Side-chain replacements in a minibinder for a bacterial sigma-70 factor

The target was an RNA polymerase sigma-70 factor from Micromonosporaceae, or possibly one domain of it. Sigma factors direct bacterial RNA polymerase to promoters.

Target sequence: MGPPEKRDEDWFTGVYAASYEHVVRYGQRRLADDGAAAELAQEVFVIAWRRRREVPDRSLPWLYGVARRLLANRWRARKAAPDVLPMTDAGLLQEPGVCGADATVGVADLQAALATLTDLDQEILRLVGWEELTVAEAAQVLGCTRTTAAVRLHRARRRLNDAMSHRSESPVQQPVLARPRKVM

The starting design was a minibinder of 70 residues: MSRLEDLKFLYRQAQMFLEISMRKLHELEKRARDGDGSDFDEEEYEFYKLMITINKRLIDKLREEIKEEE

Computed backbone of the complex, before any changes:
């Protein structure tokens, strides 16, 4: 059941082929810079190679966890360089394709509402919404229990909904952000 | 994103990986030469050699797929 003792080049080539695009896009969505995303992904995969005996059979959440830690390190280094923002604000708003409200106003309201959330709240929303992870997988990425991740996800969704309702200022019947854009 | 745009994105990323891998391999060899002793990281060296091989194949495959979509 455990991984074969020998995790060689063939094993790694398979992990790389299955995960490459996902890891690059994880970085791209958070860095909004193709070159930085490529460098991040390569750092993730060198770590996966060195620690190949530790990679779970379901490797992608583990790889995202590595990527997240590397981003945190970059963010700390960016704070030492005063012109760098913490965590890109490219999150949920970067490629809204089908998300966002009907109008330009809806997009601005969503972006402003997200800015009121903590980094961890934003990240669990992204892990579930963009990377399409289960709550259990998101918990693995964040380094917490499944129960903690579920509570955090629920709270993050409520906080986003409340922020959207507050910004509308209209006594409209109720905020529609809880209504899923993807049809829940 | 269209299939062609996806292929072009992956192609650019594979090119970047190849370039990064070649640069890293060169840096490893330079550090070994420049008197840090023999702190040659064989694991990392093997990794970048593998990445060069993989991404050269990937670049060739993606080039063909892009040509077919255009």

The site lay across the target's N-terminal helices. It combined aromatic residues (Phe12, Tyr16, Tyr20, Phe45 and Trp49) and small nonpolar ones (Val24, Ala38 and Val46) with polar and charged groups, including Glu21, Arg25, Asp34, Gln42 and Arg50. The binder met this surface with two helices.

Every structure here was predicted, and every binding outcome was computed from those structures rather than measured. Each variant was built on, and compared with, the best design so far, called the reference.

Variant 1. Relative to the reference, L50Y was predicted to weaken the association with the target greatly. Leu50, in the binder's second helix, had rested against the target's Glu9, Phe12 and Trp49, whereas tyrosine kept only Glu9. Binder Glu43 also lost its hydrogen bonds to target Trp49, although binder Met51 reached target Phe12. The larger, rigid ring probably fitted poorly and disturbed its neighbours. The starting design remained the reference.

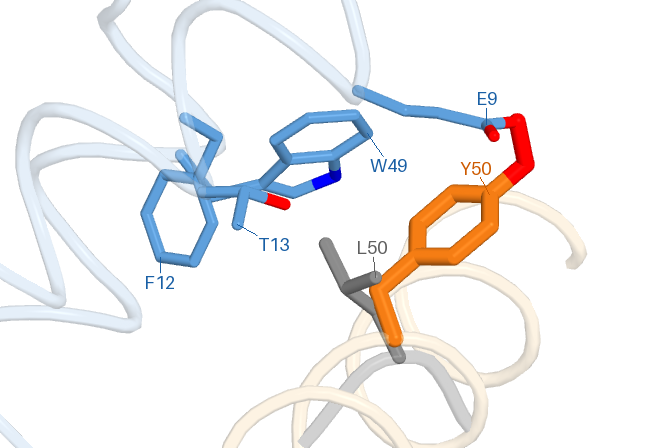
L50Y is shown with the old side chain in gray, the new one in orange, and target residues Glu9, Phe12, Thr13 and Trp49 in blue. Only one of the repeated predictions is pictured each time, with dashes for its possible hydrogen bonds; the description keeps to bonds found in a majority of the models.

Variant 2. Following I54E, the binder was predicted to bind less tightly. Glutamate touched the same target residues as isoleucine had, Thr13 and Tyr16. Elsewhere, binder Tyr48 and Met51 gained nonpolar contacts, while binder Phe17 lost target Ala38. The likely cost was chemical: a carboxylate pressed against an aromatic ring gives up water without gaining a charged partner. Ile54 was retained.

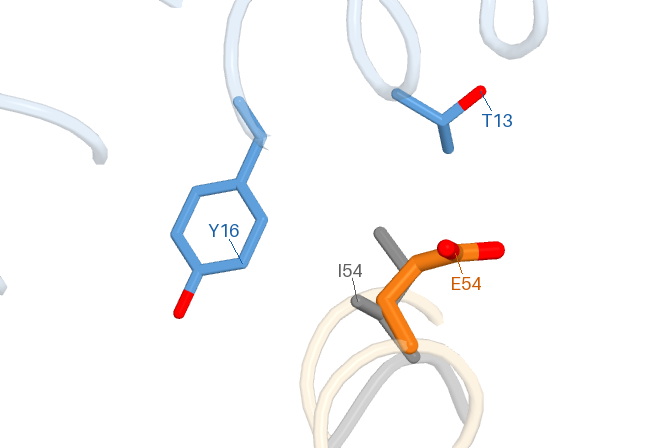
I54E is shown beside target Thr13 and Tyr16.

Variant 3. One replacement was made in the first helix, F17Y, and the predicted outcome for binding was a steep decline. Binder Phe17 had been surrounded by the target's Tyr16, Tyr20, Val24, Ala38, Ala41 and Gln42. The variant could not be placed reliably on the target, so its contacts were unknown. Tyrosine adds only a hydroxyl, which suggests that this pocket lacked either room or a hydrogen-bond partner for it. Phe17 stayed.

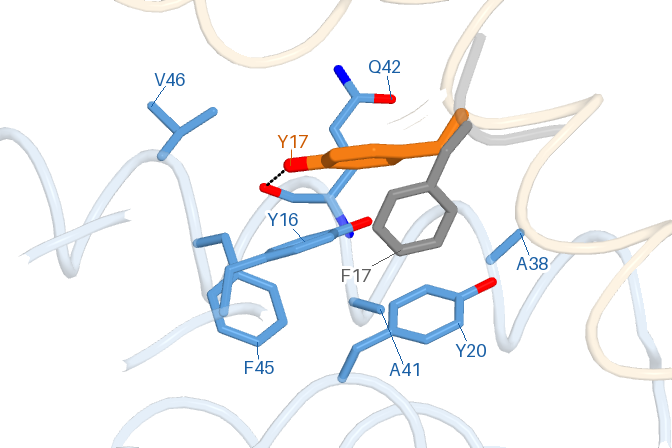
F17Y is shown with target residues including Tyr16, Tyr20, Ala38, Ala41 and Gln42.

Variant 4. Compared with the reference, I20V greatly weakened the modelled association. Binder Ile20 had lain against target Glu39 and Gln42, but the shorter valine reached only Gln42. Binder Glu43 also exchanged a hydrogen bond to target Trp49 for simple packing. Even charged residues have carbon stems that a nonpolar side chain can cover, and losing that cover may have mattered, though it seems a small change for so large an effect. The replacement was dropped.

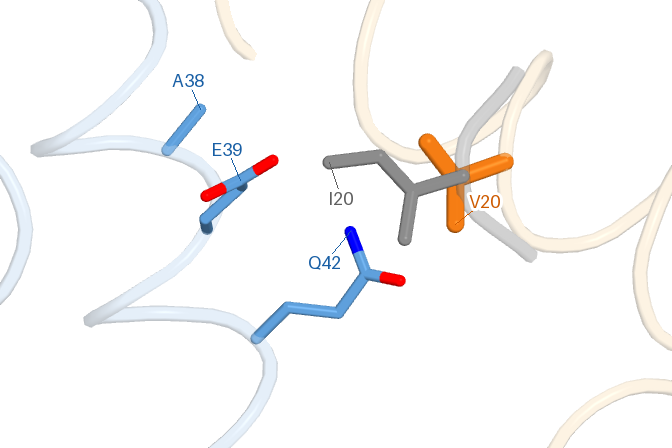
I20V is shown near target Ala38, Glu39 and Gln42.

Variant 5. After Q13L, the binder was expected to hold the target far less tightly. Gln13, in the binder's first helix, had touched target Val24 and formed a hydrogen bond to the backbone of target Asp34. No trustworthy arrangement of the complex emerged with leucine. It has no side-chain amide, so it would presumably have left that backbone group without its partner. Gln13 was kept.

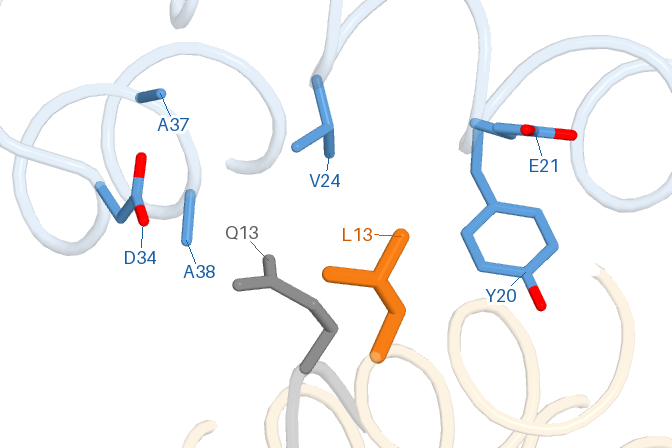
Q13L is shown with target residues including Val24, Asp34 and Ala38.

Variant 6. The binder received F9L, and the computed result was a large decline in binding. The Phe9 ring had spread across the target's Val24, Arg25, Gln28 and Asp34, while leucine only grazed Arg25. A new contact between binder Ile54 and target Phe12 did not compensate. This patch appeared to need a broad, flat side chain, and hydrophobicity alone was not enough. The reference was unchanged.

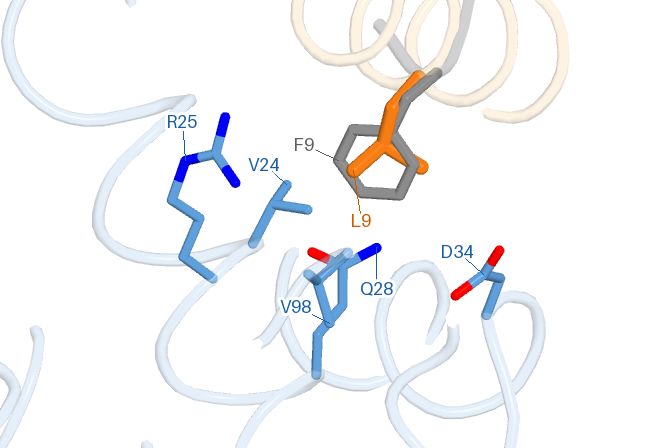
F9L is shown among target residues including Val24, Arg25, Gln28 and Asp34.

Variant 7. Relative to the reference, Y48R was predicted to strengthen the association. Tyr48, in the binder's second helix, had made only glancing contact with target Gln42 and Val46. Arginine formed a hydrogen bond to Gln42, and binder Gln13 gained one to the backbone of target Ala38. A long, flexible donor probably suited the Gln42 amide better than a ring that scarcely reached it. This variant became the reference.

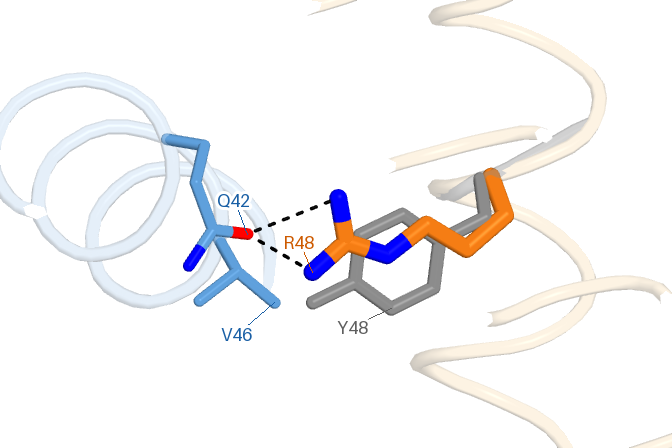
Y48R is shown beside target Gln42 and Val46.

Variant 8. Following A14T, the binder was predicted to bind more tightly. Binder Ala14 had made a backbone hydrogen bond to target Tyr20. Threonine preserved it and added another through its side chain. Binder Leu10 lost its packing and backbone hydrogen bond with Tyr20, and binder Phe17 lost target Ala41. A small hydroxyl group paired with the tyrosine apparently outweighed those losses. The new reference carried Y48R+A14T.

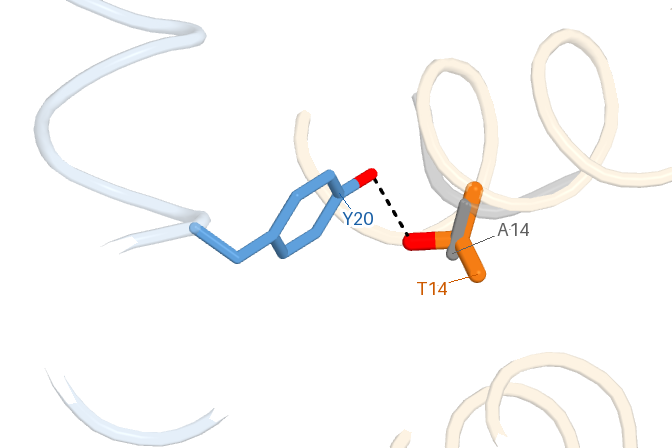
A14T is shown next to target Tyr20.

Variant 9. A replacement was made near the binder's N-terminus, D6P, and predicted binding showed essentially no change. Asp6 had formed a salt bridge with target Arg25, which proline merely brushed. Binder Leu10 regained contact with target Tyr20. The salt bridge may have been worth little, as is common for ion pairs exposed to water. Asp6 remained.

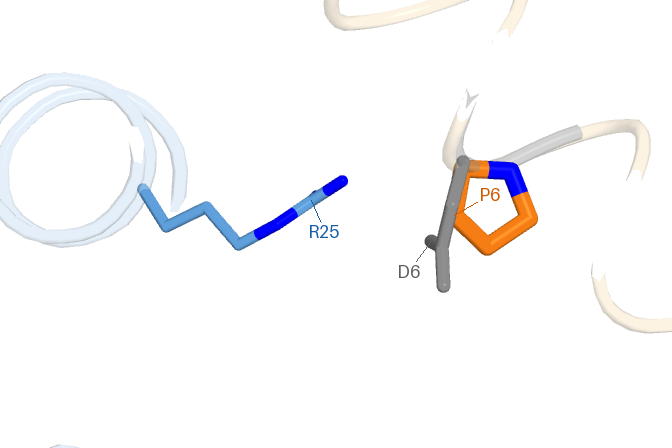
D6P is shown beside target Arg25.

Variant 10. Against the same reference, D6E did not appreciably alter the modelled association. Although glutamate kept the negative charge, it lost the salt bridge to target Arg25 and sat near the like-charged target Glu21. Neither change had an evident cost, again suggesting that this position contributed little. The replacement was not carried forward.

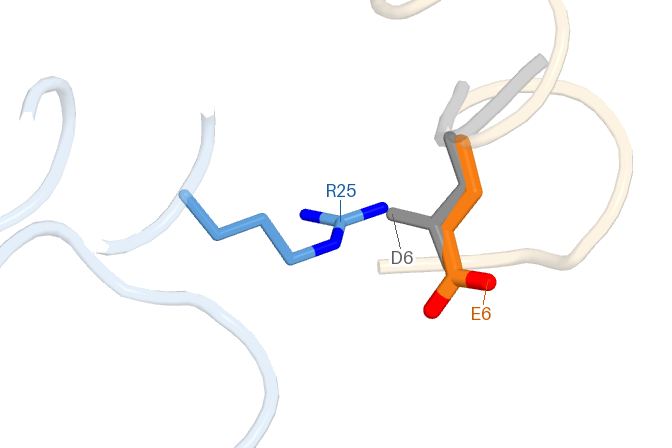
D6E is shown with target Arg25.

Variant 11. With Q13I, the binder was expected to bind much less tightly. In the reference, binder Gln13 now touched target Val24 and Ala38 and formed hydrogen bonds to the backbones of target Asp34 and Ala38. Isoleucine, like leucine, left the binder's position uncertain. The same result from two differently shaped nonpolar residues pointed to the amide as the important feature. Gln13 stayed.

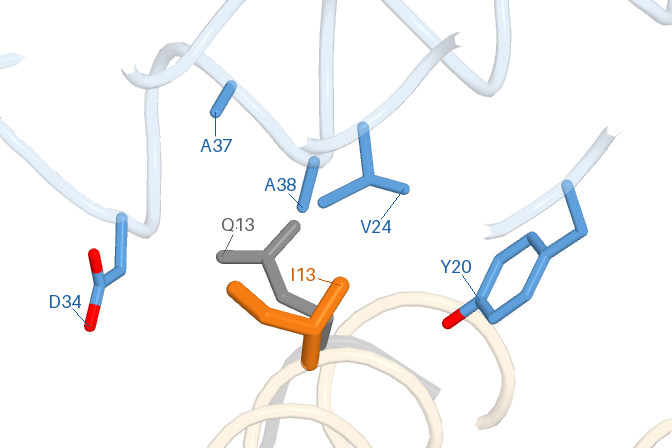
Q13I is shown with target residues including Val24, Asp34 and Ala38.

Variant 12. The second helix received E44G, and the computed outcome for binding was about the same. Binder Glu44 had formed a salt bridge with target Arg50, which glycine hardly contacted. Binder Phe17 regained target Ala41, while binder Leu50 lost target Phe12. Binder Asp41 still paired with Arg50, perhaps making the glutamate redundant. The reference was retained.

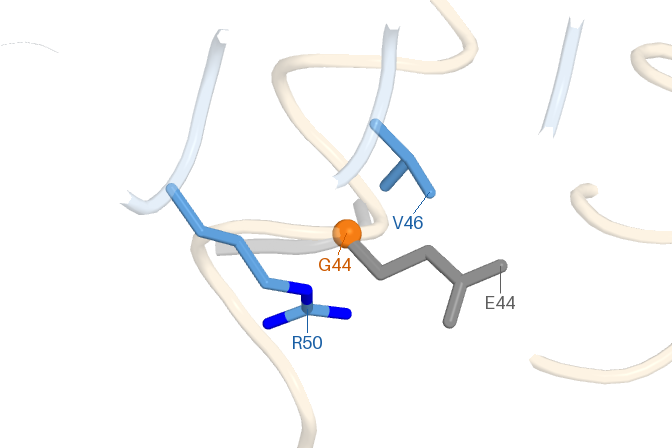
E44G is shown near target Val46 and Arg50.

Variant 13. Relative to the reference, L50I left the predicted association much as it was. Binder Leu50 had been touching target Glu9 and Phe12. Isoleucine touched Glu9 and Trp49 instead, and binder Glu46 also came against Trp49. Taken with the tyrosine result, this suggested that a medium-sized aliphatic side chain mattered more than contact with Phe12 in particular. Leu50 was kept.

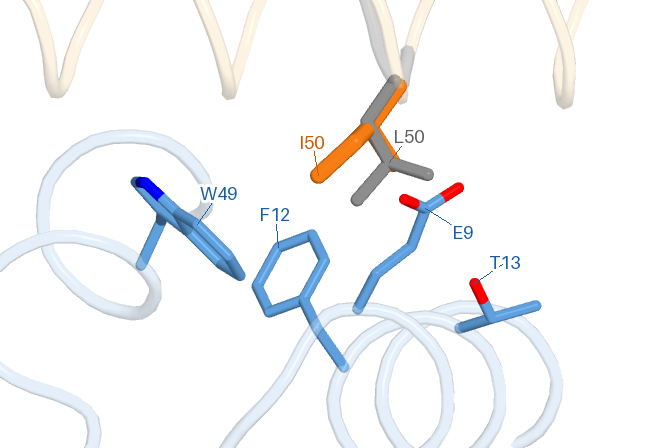
L50I is shown among target Glu9, Phe12, Thr13 and Trp49.

Variant 14. Following F47H, the binder was predicted to bind far less tightly. Phe47, in the binder's second helix, had nestled among the target's Phe12, Phe45, Val46 and Trp49. The histidine variant gave no dependable model of the complex. Its smaller, polar ring would probably fill this nonpolar pocket poorly and bury nitrogen atoms without partners. Phe47 remained.

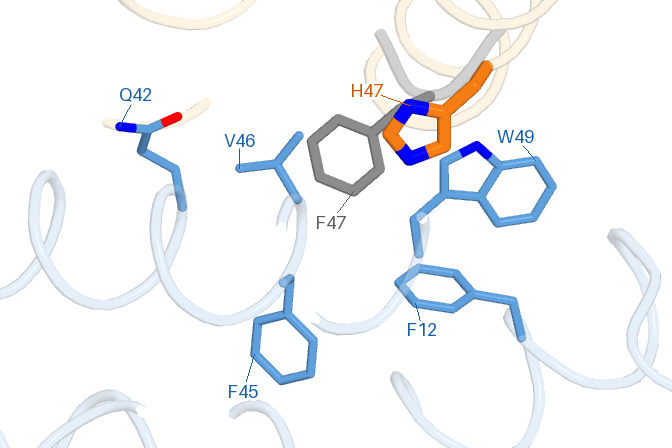
The F47H variant is laid onto the earlier design's pose, with target residues including Phe12, Phe45, Val46 and Trp49.

Variant 15. The binder was given D6Y, and the predicted outcome was no real change in binding. In place of the aspartate's salt bridge, tyrosine leaned against target Arg25 and formed a hydrogen bond to target Glu21, while binder Phe9 lost contact with Arg25. With proline, glutamate and tyrosine all tolerated, this position appeared indifferent to side-chain chemistry. The replacement was not adopted.

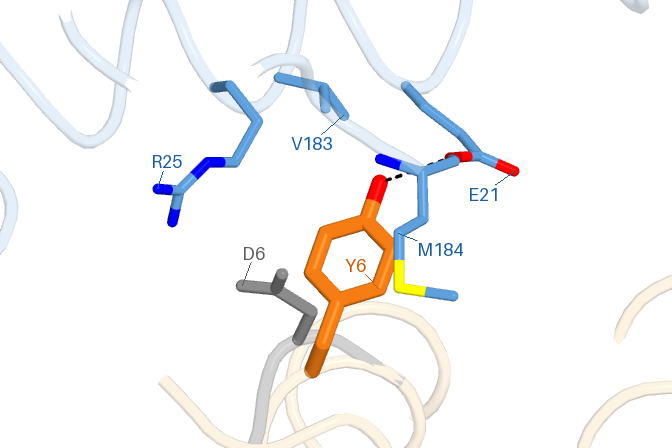
D6Y is shown with target residues including Glu21 and Arg25.

Variant 16. Compared with the reference, M16A did not noticeably alter the computed association. Met16, in the binder's first helix, had covered target Asp34 and Ala38, whereas alanine made only faint contact with Ala38. The flexible methionine probably added little, a reminder that a visible contact need not be an important one. Met16 was retained.

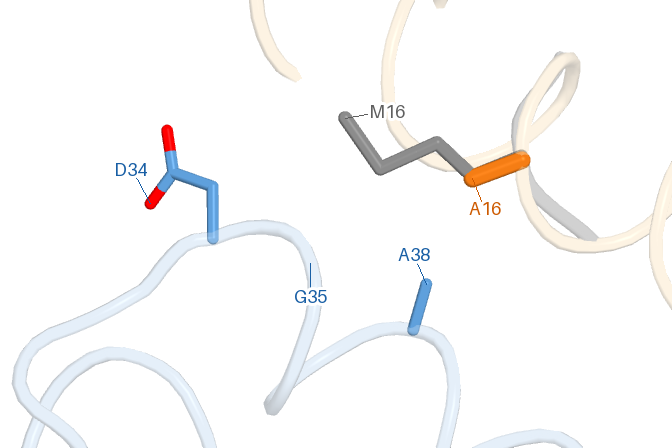
M16A is shown near target Asp34, Gly35 and Ala38.

The best design overall carried Y48R+A14T. Its interface was modelled with confidence, and it was predicted to bind far better than the starting design.

Final sequence: MSRLEDLKFLYRQTQMFLEISMRKLHELEKRARDGDGSDFDEEEYEFRKLMITINKRLIDKLREEIKEEE

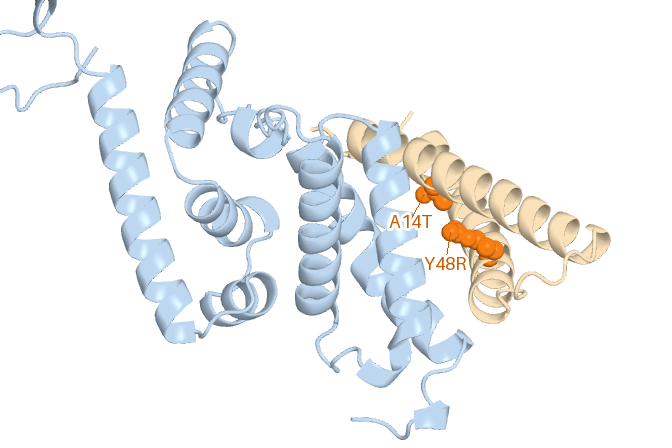
The whole final complex is shown with the target in pale blue, the binder in pale orange, and the side chains that differ from the start as orange spheres.

For this target, the predictions favored phenylalanine at three binder positions: 9 over target Val24 and Arg25, 17 beside target Tyr16 and Tyr20, and 47 among target Phe12, Phe45 and Trp49. Around these rings they favored isoleucine at binder positions 20 and 54, and leucine or isoleucine at 50. The preferred polar residues each had a specific partner on the target: binder Gln13 with the backbone of Asp34 and Ala38, binder Thr14 with Tyr20, and binder Arg48 with Gln42. Binder positions 6, 16 and 44 tolerated the replacements tried, including the loss of a salt bridge at 6 or 44. The predictions argued against smaller side chains at binder positions 9 and 20, more polar rings at 17 and 47, a bulky ring at 50, a negative charge at 54, and nonpolar substitutes for Gln13.